# Side-chain replacements in a minibinder for a chemotaxis protein

The target is a methyl-accepting chemotaxis protein from Weissella cibaria, or possibly one domain of it.

Target sequence: MLEASQELSAPLADVTQQLNQLTHSITKSNKNISEDFTAMKDALERNNFAVLELVQNVENLMNQLRR

Starting binder: MGRWKKFIKNQKKQYKNAEKILDELEDELDEPAKEILKEIKKLIKKIIKLLKKVLDDPDPEDIKEILKKILEIQKKLATLLAIFLKVLKKKKKK

This is the structural model for those sequences.
């Protein structure tokens, strides 16, 4: 009775541990992906502002040259 | 999905506006400055095309690689615009 119950408990505990480890790994991976996209969005936006400011400076200088 | 796609669409619109501004200026340049401006426009067109691909691609890993390429092109574009400004400023003194 007790030994049969322990035989089922050990495999179930092992599967539970593997499921917990998998859940933790998935959660960490999702967080890393989200952080990467946020960093890339911020970099894209900062570089875009820098580029557009340079284009505006070109337009302003060209307008000065026309005068 | 709405905020992300709206952000990308807005970035694409801003580069299209920049391309239009530069198109209107090209005919006023001598050949050395015009050649630099053509390279600037080529990079802007490449960024616009890549931003369109980002909107159409459902795979986060593909999108990540496209964004890396856009970031590298943005660096080249800023450098080329800075060079272009120096060329224009030298001609103003003449």

The site is a helical stretch of the target from D36 to R66, mixing nonpolar and polar side chains. The 94-residue binder meets it mainly with helices 1 and 3. Every structure and effect described here comes from computation, and none is measured. Each design is compared with the reference, the best binder so far.

## L29→Q/L71→V/F84→Y

This combination is predicted to be harmful. In the reference, binder L29 touches target M62, L71 touches A43 and L44, and F84 touches V58. The replacements shrink these nonpolar groups or add polarity, but the design has no reliable placement, so blame cannot be assigned.

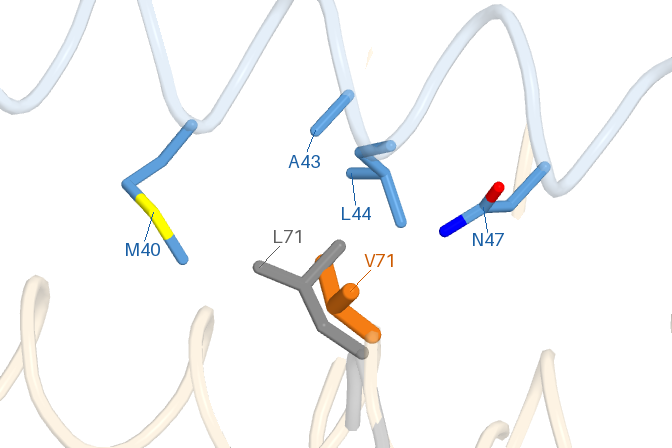
L71→V beside target M40, A43, L44 and N47, with the old side chain gray, the new one orange and target residues blue. In every panel, a dashed line is a polar contact in that particular model; the text counts only contacts that most of the models share.

## L22→A

Predicted affinity falls with L22→A. The leucine, on binder helix 1, rests against target V55, and with alanine the complex cannot be modelled confidently. The larger side chain may support the interface, the binder's own fold, or both.

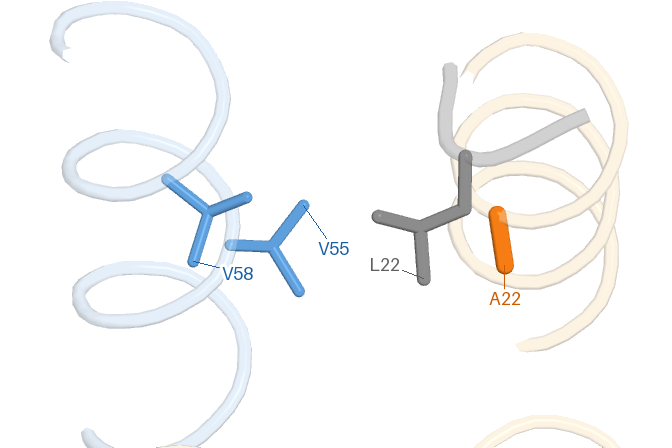
L22→A with target V55 and V58.

## L22→A/K64→F/F84→A

Together these give a predicted loss. Binder K64 pairs with target D36 and leans on F37 and M40; phenylalanine cannot keep that salt bridge. The alanines shorten side chains facing target V55 and V58. The placement is again uncertain, and L22→A already lowers predicted affinity alone.

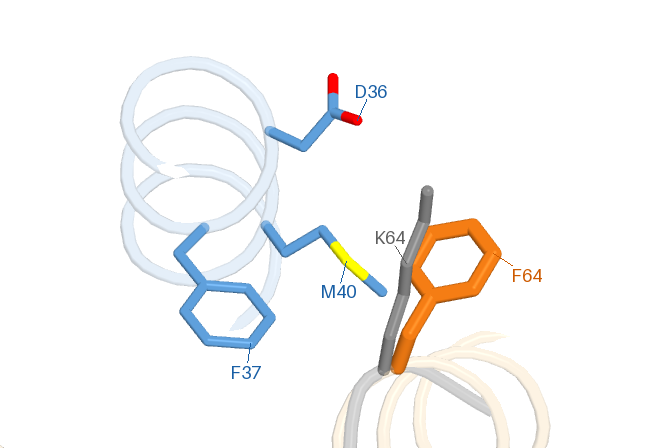
K64→F with target D36, F37 and M40, the variant laid onto the earlier design's pose.

## A78→I

A78→I is predicted to be helpful. On binder helix 3, alanine only grazes target V51 and L54, whereas isoleucine settles against both and also reaches N47 and A50. It probably fills spare room over a largely nonpolar patch. This design becomes the reference.

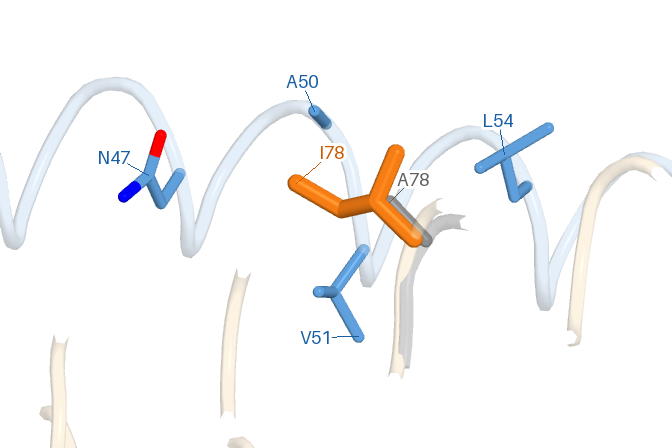
A78→I with target N47, A50, V51 and L54.

## Y15→A/L67→A/Q74→S

Predicted affinity falls sharply. In the reference, binder Y15 hydrogen-bonds to target N48, L67 covers F37, M40 and L44, and Q74 hydrogen-bonds to N47 and the L44 backbone. Shortening them all plausibly removes too much packing and polar reach, though no trustworthy pose emerges to show which matters most.

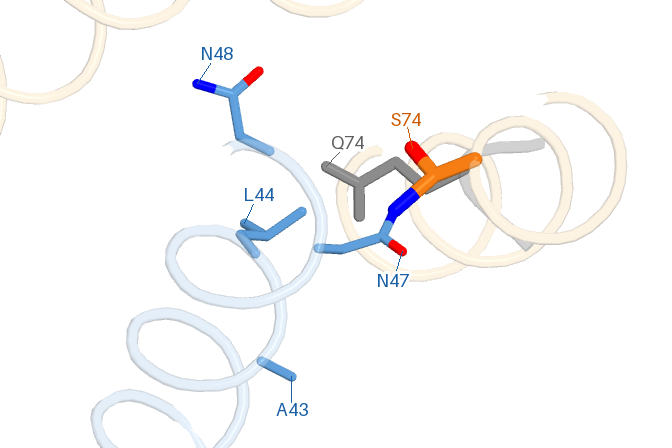
Q74→S with target A43, L44, N47 and N48.

## L71→S

This replacement is predicted to be harmful. Binder L71 lies against target A43 and L44, while serine merely brushes N47, and nearby binder L67 also loses L44. A small polar group seems unable to cover this nonpolar surface.

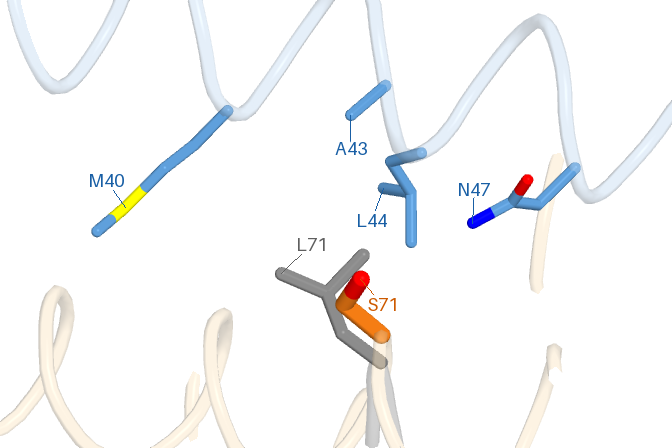
L71→S with target M40, A43, L44 and N47.

## Q14→D/I21→T/K92→L

The result is a predicted gain. Binder D14 keeps the glutamine's contacts with target N48 and L52, and T21 still touches V55 and E59. L92 gives up the lysine's hydrogen bond to target Q64 and its contact with L61, resting instead on Q64 and L65. Leucine may suit that nonpolar neighbour, but no replacement is isolated. All three carry forward, even though binder Q11 and Y15 lose their hydrogen bonds to N48.

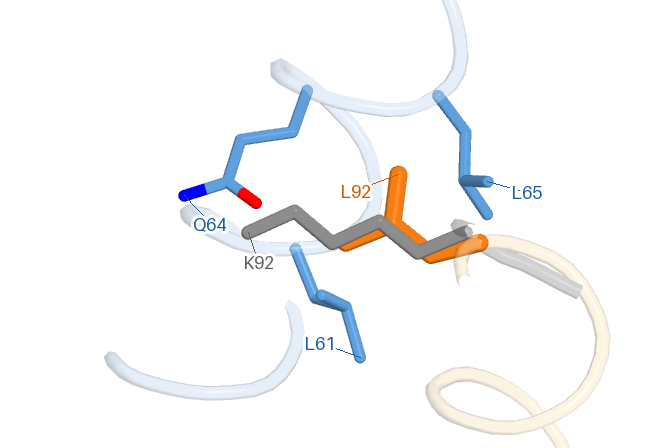
K92→L with target L61, Q64 and L65.

## W4→F

W4→F is predicted to be harmless, with no clear benefit. Near the start of binder helix 1, tryptophan skims target K41, while phenylalanine meets F37. Either ring appears acceptable at this edge, and the reference keeps W4.

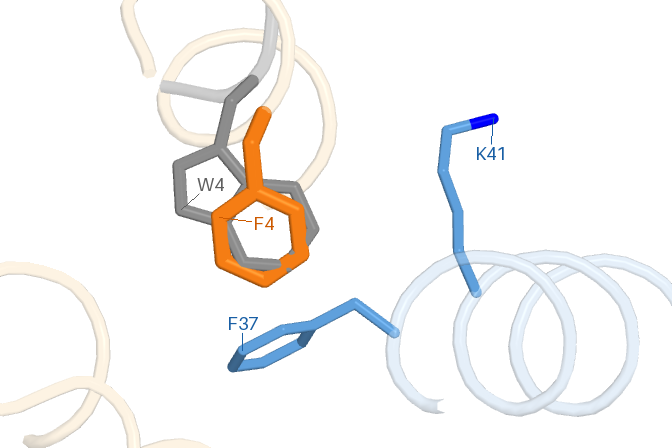
W4→F with target F37 and K41.

## Q11→E

Predicted affinity holds steady. Binder Q11 touches target N48, and the similarly shaped glutamate adds a hydrogen bond to it. Such a bond may gain little because both partners could otherwise bond to water. Q11 stays.

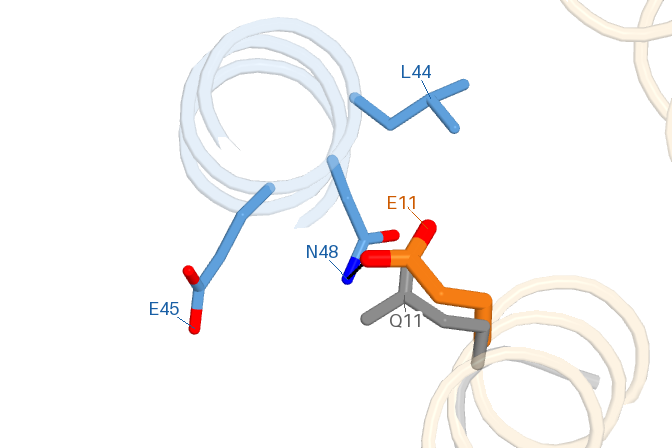
Q11→E with target L44, E45 and N48.

## A18→L

This design leaves predicted affinity about unchanged. Leucine keeps the alanine's contact with target V55 and adds L52, but binder T21 and L22 lose V55, and Y15 loses V51. The extra bulk seems to trade one contact for another, and it is not retained.

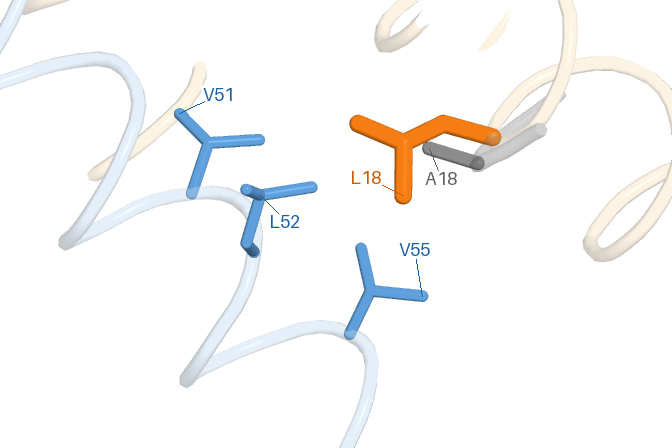
A18→L with target V51, L52 and V55.

## G2→K/Q74→H

The pair brings a large predicted loss. Binder position 2 has no lasting target contact with either side chain. H74 touches target L44 and N47, but replaces the glutamine's hydrogen bonds to them with a bond to N48; binder I78 also loses N47 and A50. The rigid ring probably cannot copy glutamine's geometry, although an effect of G2→K cannot be excluded.

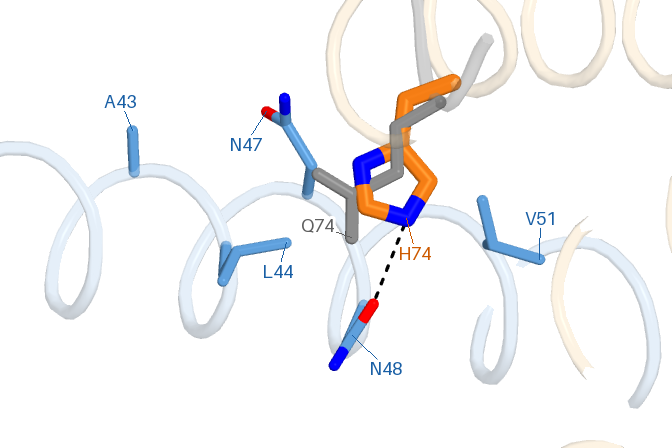
Q74→H with target A43, L44, N47, N48 and V51.

## L88→A

Predicted affinity falls. Binder L88 spans target L61 and M62, whereas alanine reaches only L61, and binder L92 loses Q64. This nonpolar patch appears to need a longer side chain, and new contacts elsewhere do not compensate.

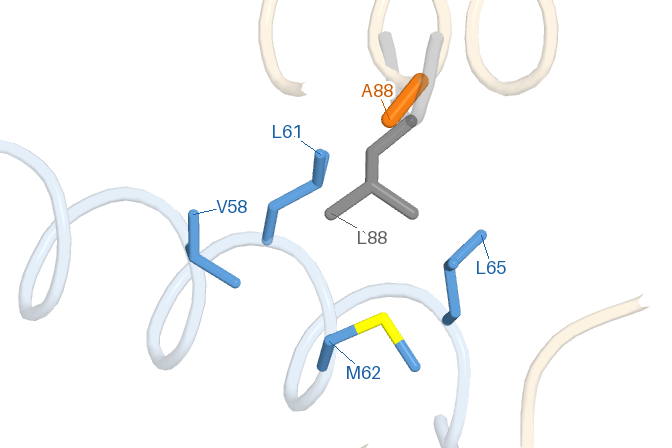
L88→A with target V58, L61, M62 and L65.

## E28→S

E28→S is predicted to be harmless. The binder's salt bridge to target R66 becomes a serine hydrogen bond, and binder E24 gains a backbone hydrogen bond with R66. These apparently substitute for the charge pair without improving on it, so E28 remains.

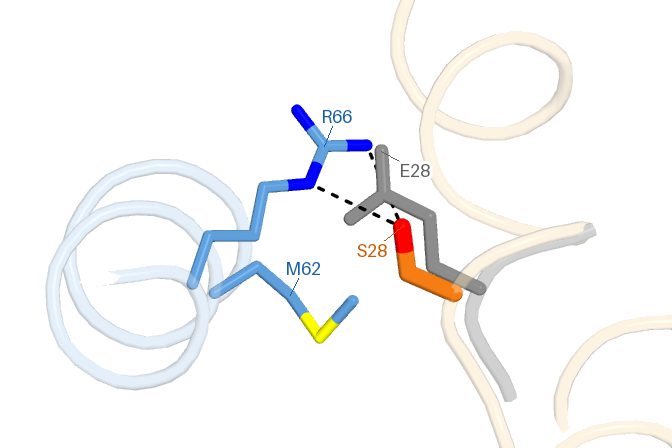
E28→S with target M62 and R66.

## A18→V/K75→Q

Predicted affinity rises. Binder V18 keeps the contact with target V55, which T21 and L22 lose. Q75 hydrogen-bonds to target N47, where lysine had no stable partner. Compact packing or amide pairing could be responsible, and both replacements enter the reference.

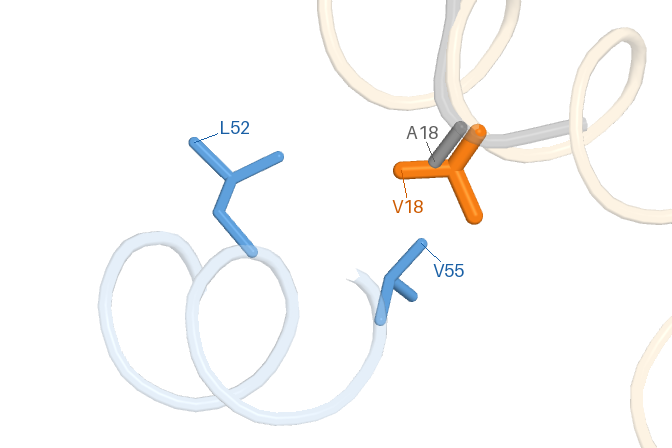
A18→V with target L52 and V55.

## M1→S/L85→I

These replacements are predicted to be helpful. Binder position 1 makes no persistent target contact before or after. I85 retains target L54, V58 and L61 but drops N57. Its branched shape may fit better, though the contacts do not explain the gain. Both are kept.

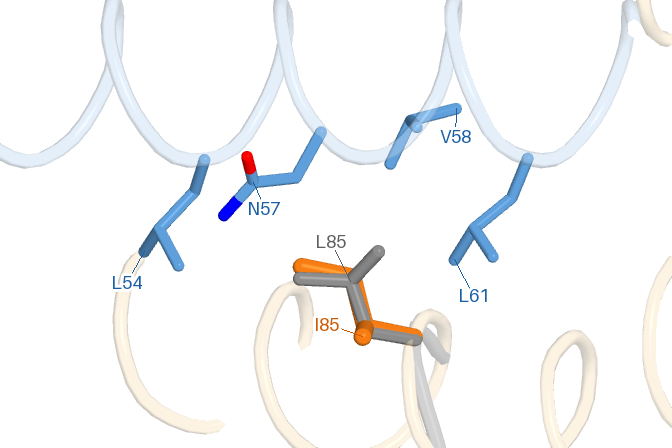
L85→I with target L54, N57, V58 and L61.

## Y15→D/L22→R

This pair is predicted to be very harmful. Binder Y15 touches target N48 and V51, whereas aspartate holds no steady contact, and neither L22 nor R22 has one. The binder shifts, and its W4 loses target F37 and K41. Charges at these formerly uncharged positions may disturb helix 1's packing, but their effects cannot be separated.

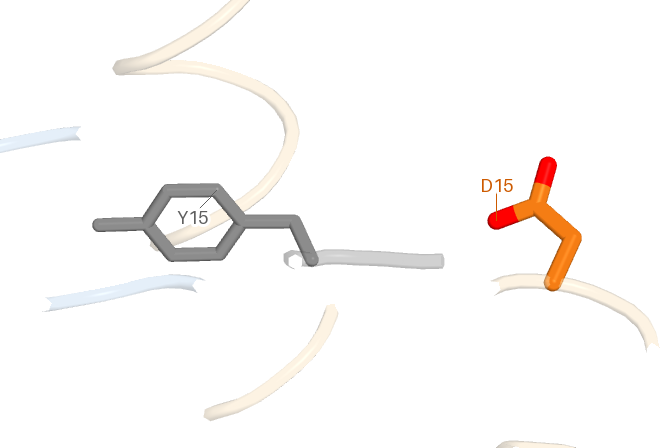
Y15→D, with the old binder laid onto the new pose and no target residue close enough to be drawn.

## Y15→A/D62→K/I85→V

Predicted affinity is essentially unchanged. Binder A15 loses the tyrosine's contacts with target N48 and V51, V85 keeps only L61, and binder position 62 has no regular target contact either way. The contacts do not explain this tolerance, but Y15 appears dispensable in this combination. The reference stands.

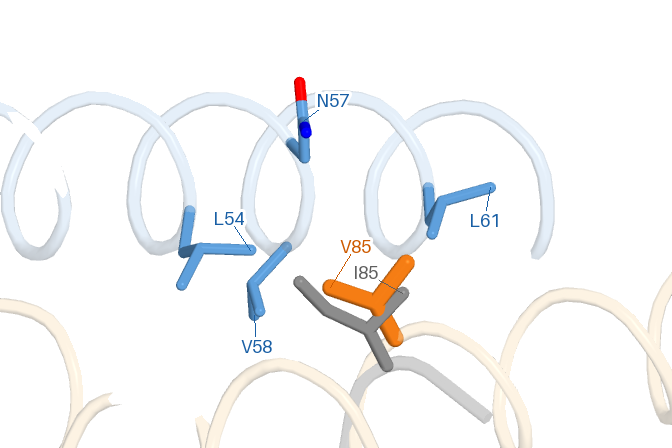
I85→V with target L54, N57, V58 and L61.

## The resulting binder

The best design carries M1→S/Q14→D/A18→V/I21→T/K75→Q/A78→I/L85→I/K92→L. Its interface is modelled with confidence, and its predicted affinity is far above that of the start.

Final sequence: SGRWKKFIKNQKKDYKNVEKTLDELEDELDEPAKEILKEIKKLIKKIIKLLKKVLDDPDPEDIKEILKKILEIQQKLITLLAIFIKVLKKKLKK

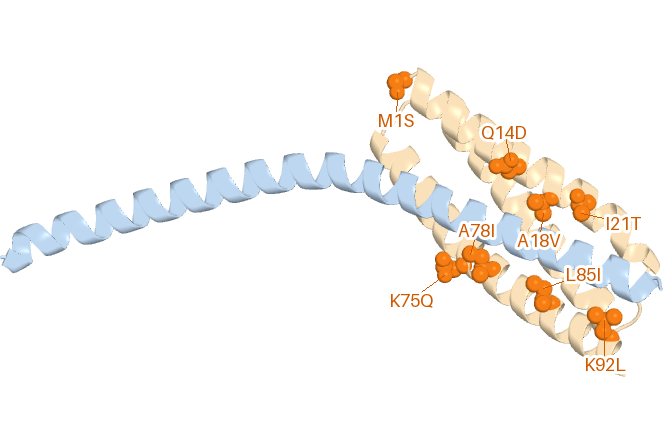
The whole final complex, with the target pale blue, the binder pale orange and side chains that differ from the start as orange spheres.

## What this target wants

The predictions favor a continuous nonpolar face along binder helix 3. Single replacements give the clearest evidence: leucine at 71 against target A43 and L44, isoleucine at 78 over V51 and L54, and leucine at 88 across L61 and M62. Binder L67, L81, F84 and I85 extend that face. On helix 1, leucine is favored over alanine at 22, perhaps to support the fold.

Among polar residues, the predictions favor keeping binder Q74, which hydrogen-bonds to target N47 and the L44 backbone. Both designs that replace it suffer large predicted losses, although each carries other changes. Binder positions 4, 11, 18 and 28 are more forgiving, and an extra hydrogen bond or contact there need not help.

The changes to avoid are small side chains at binder positions 22, 71 and 88, the pairing of charges at 15 and 22, and probably serine or histidine at 74.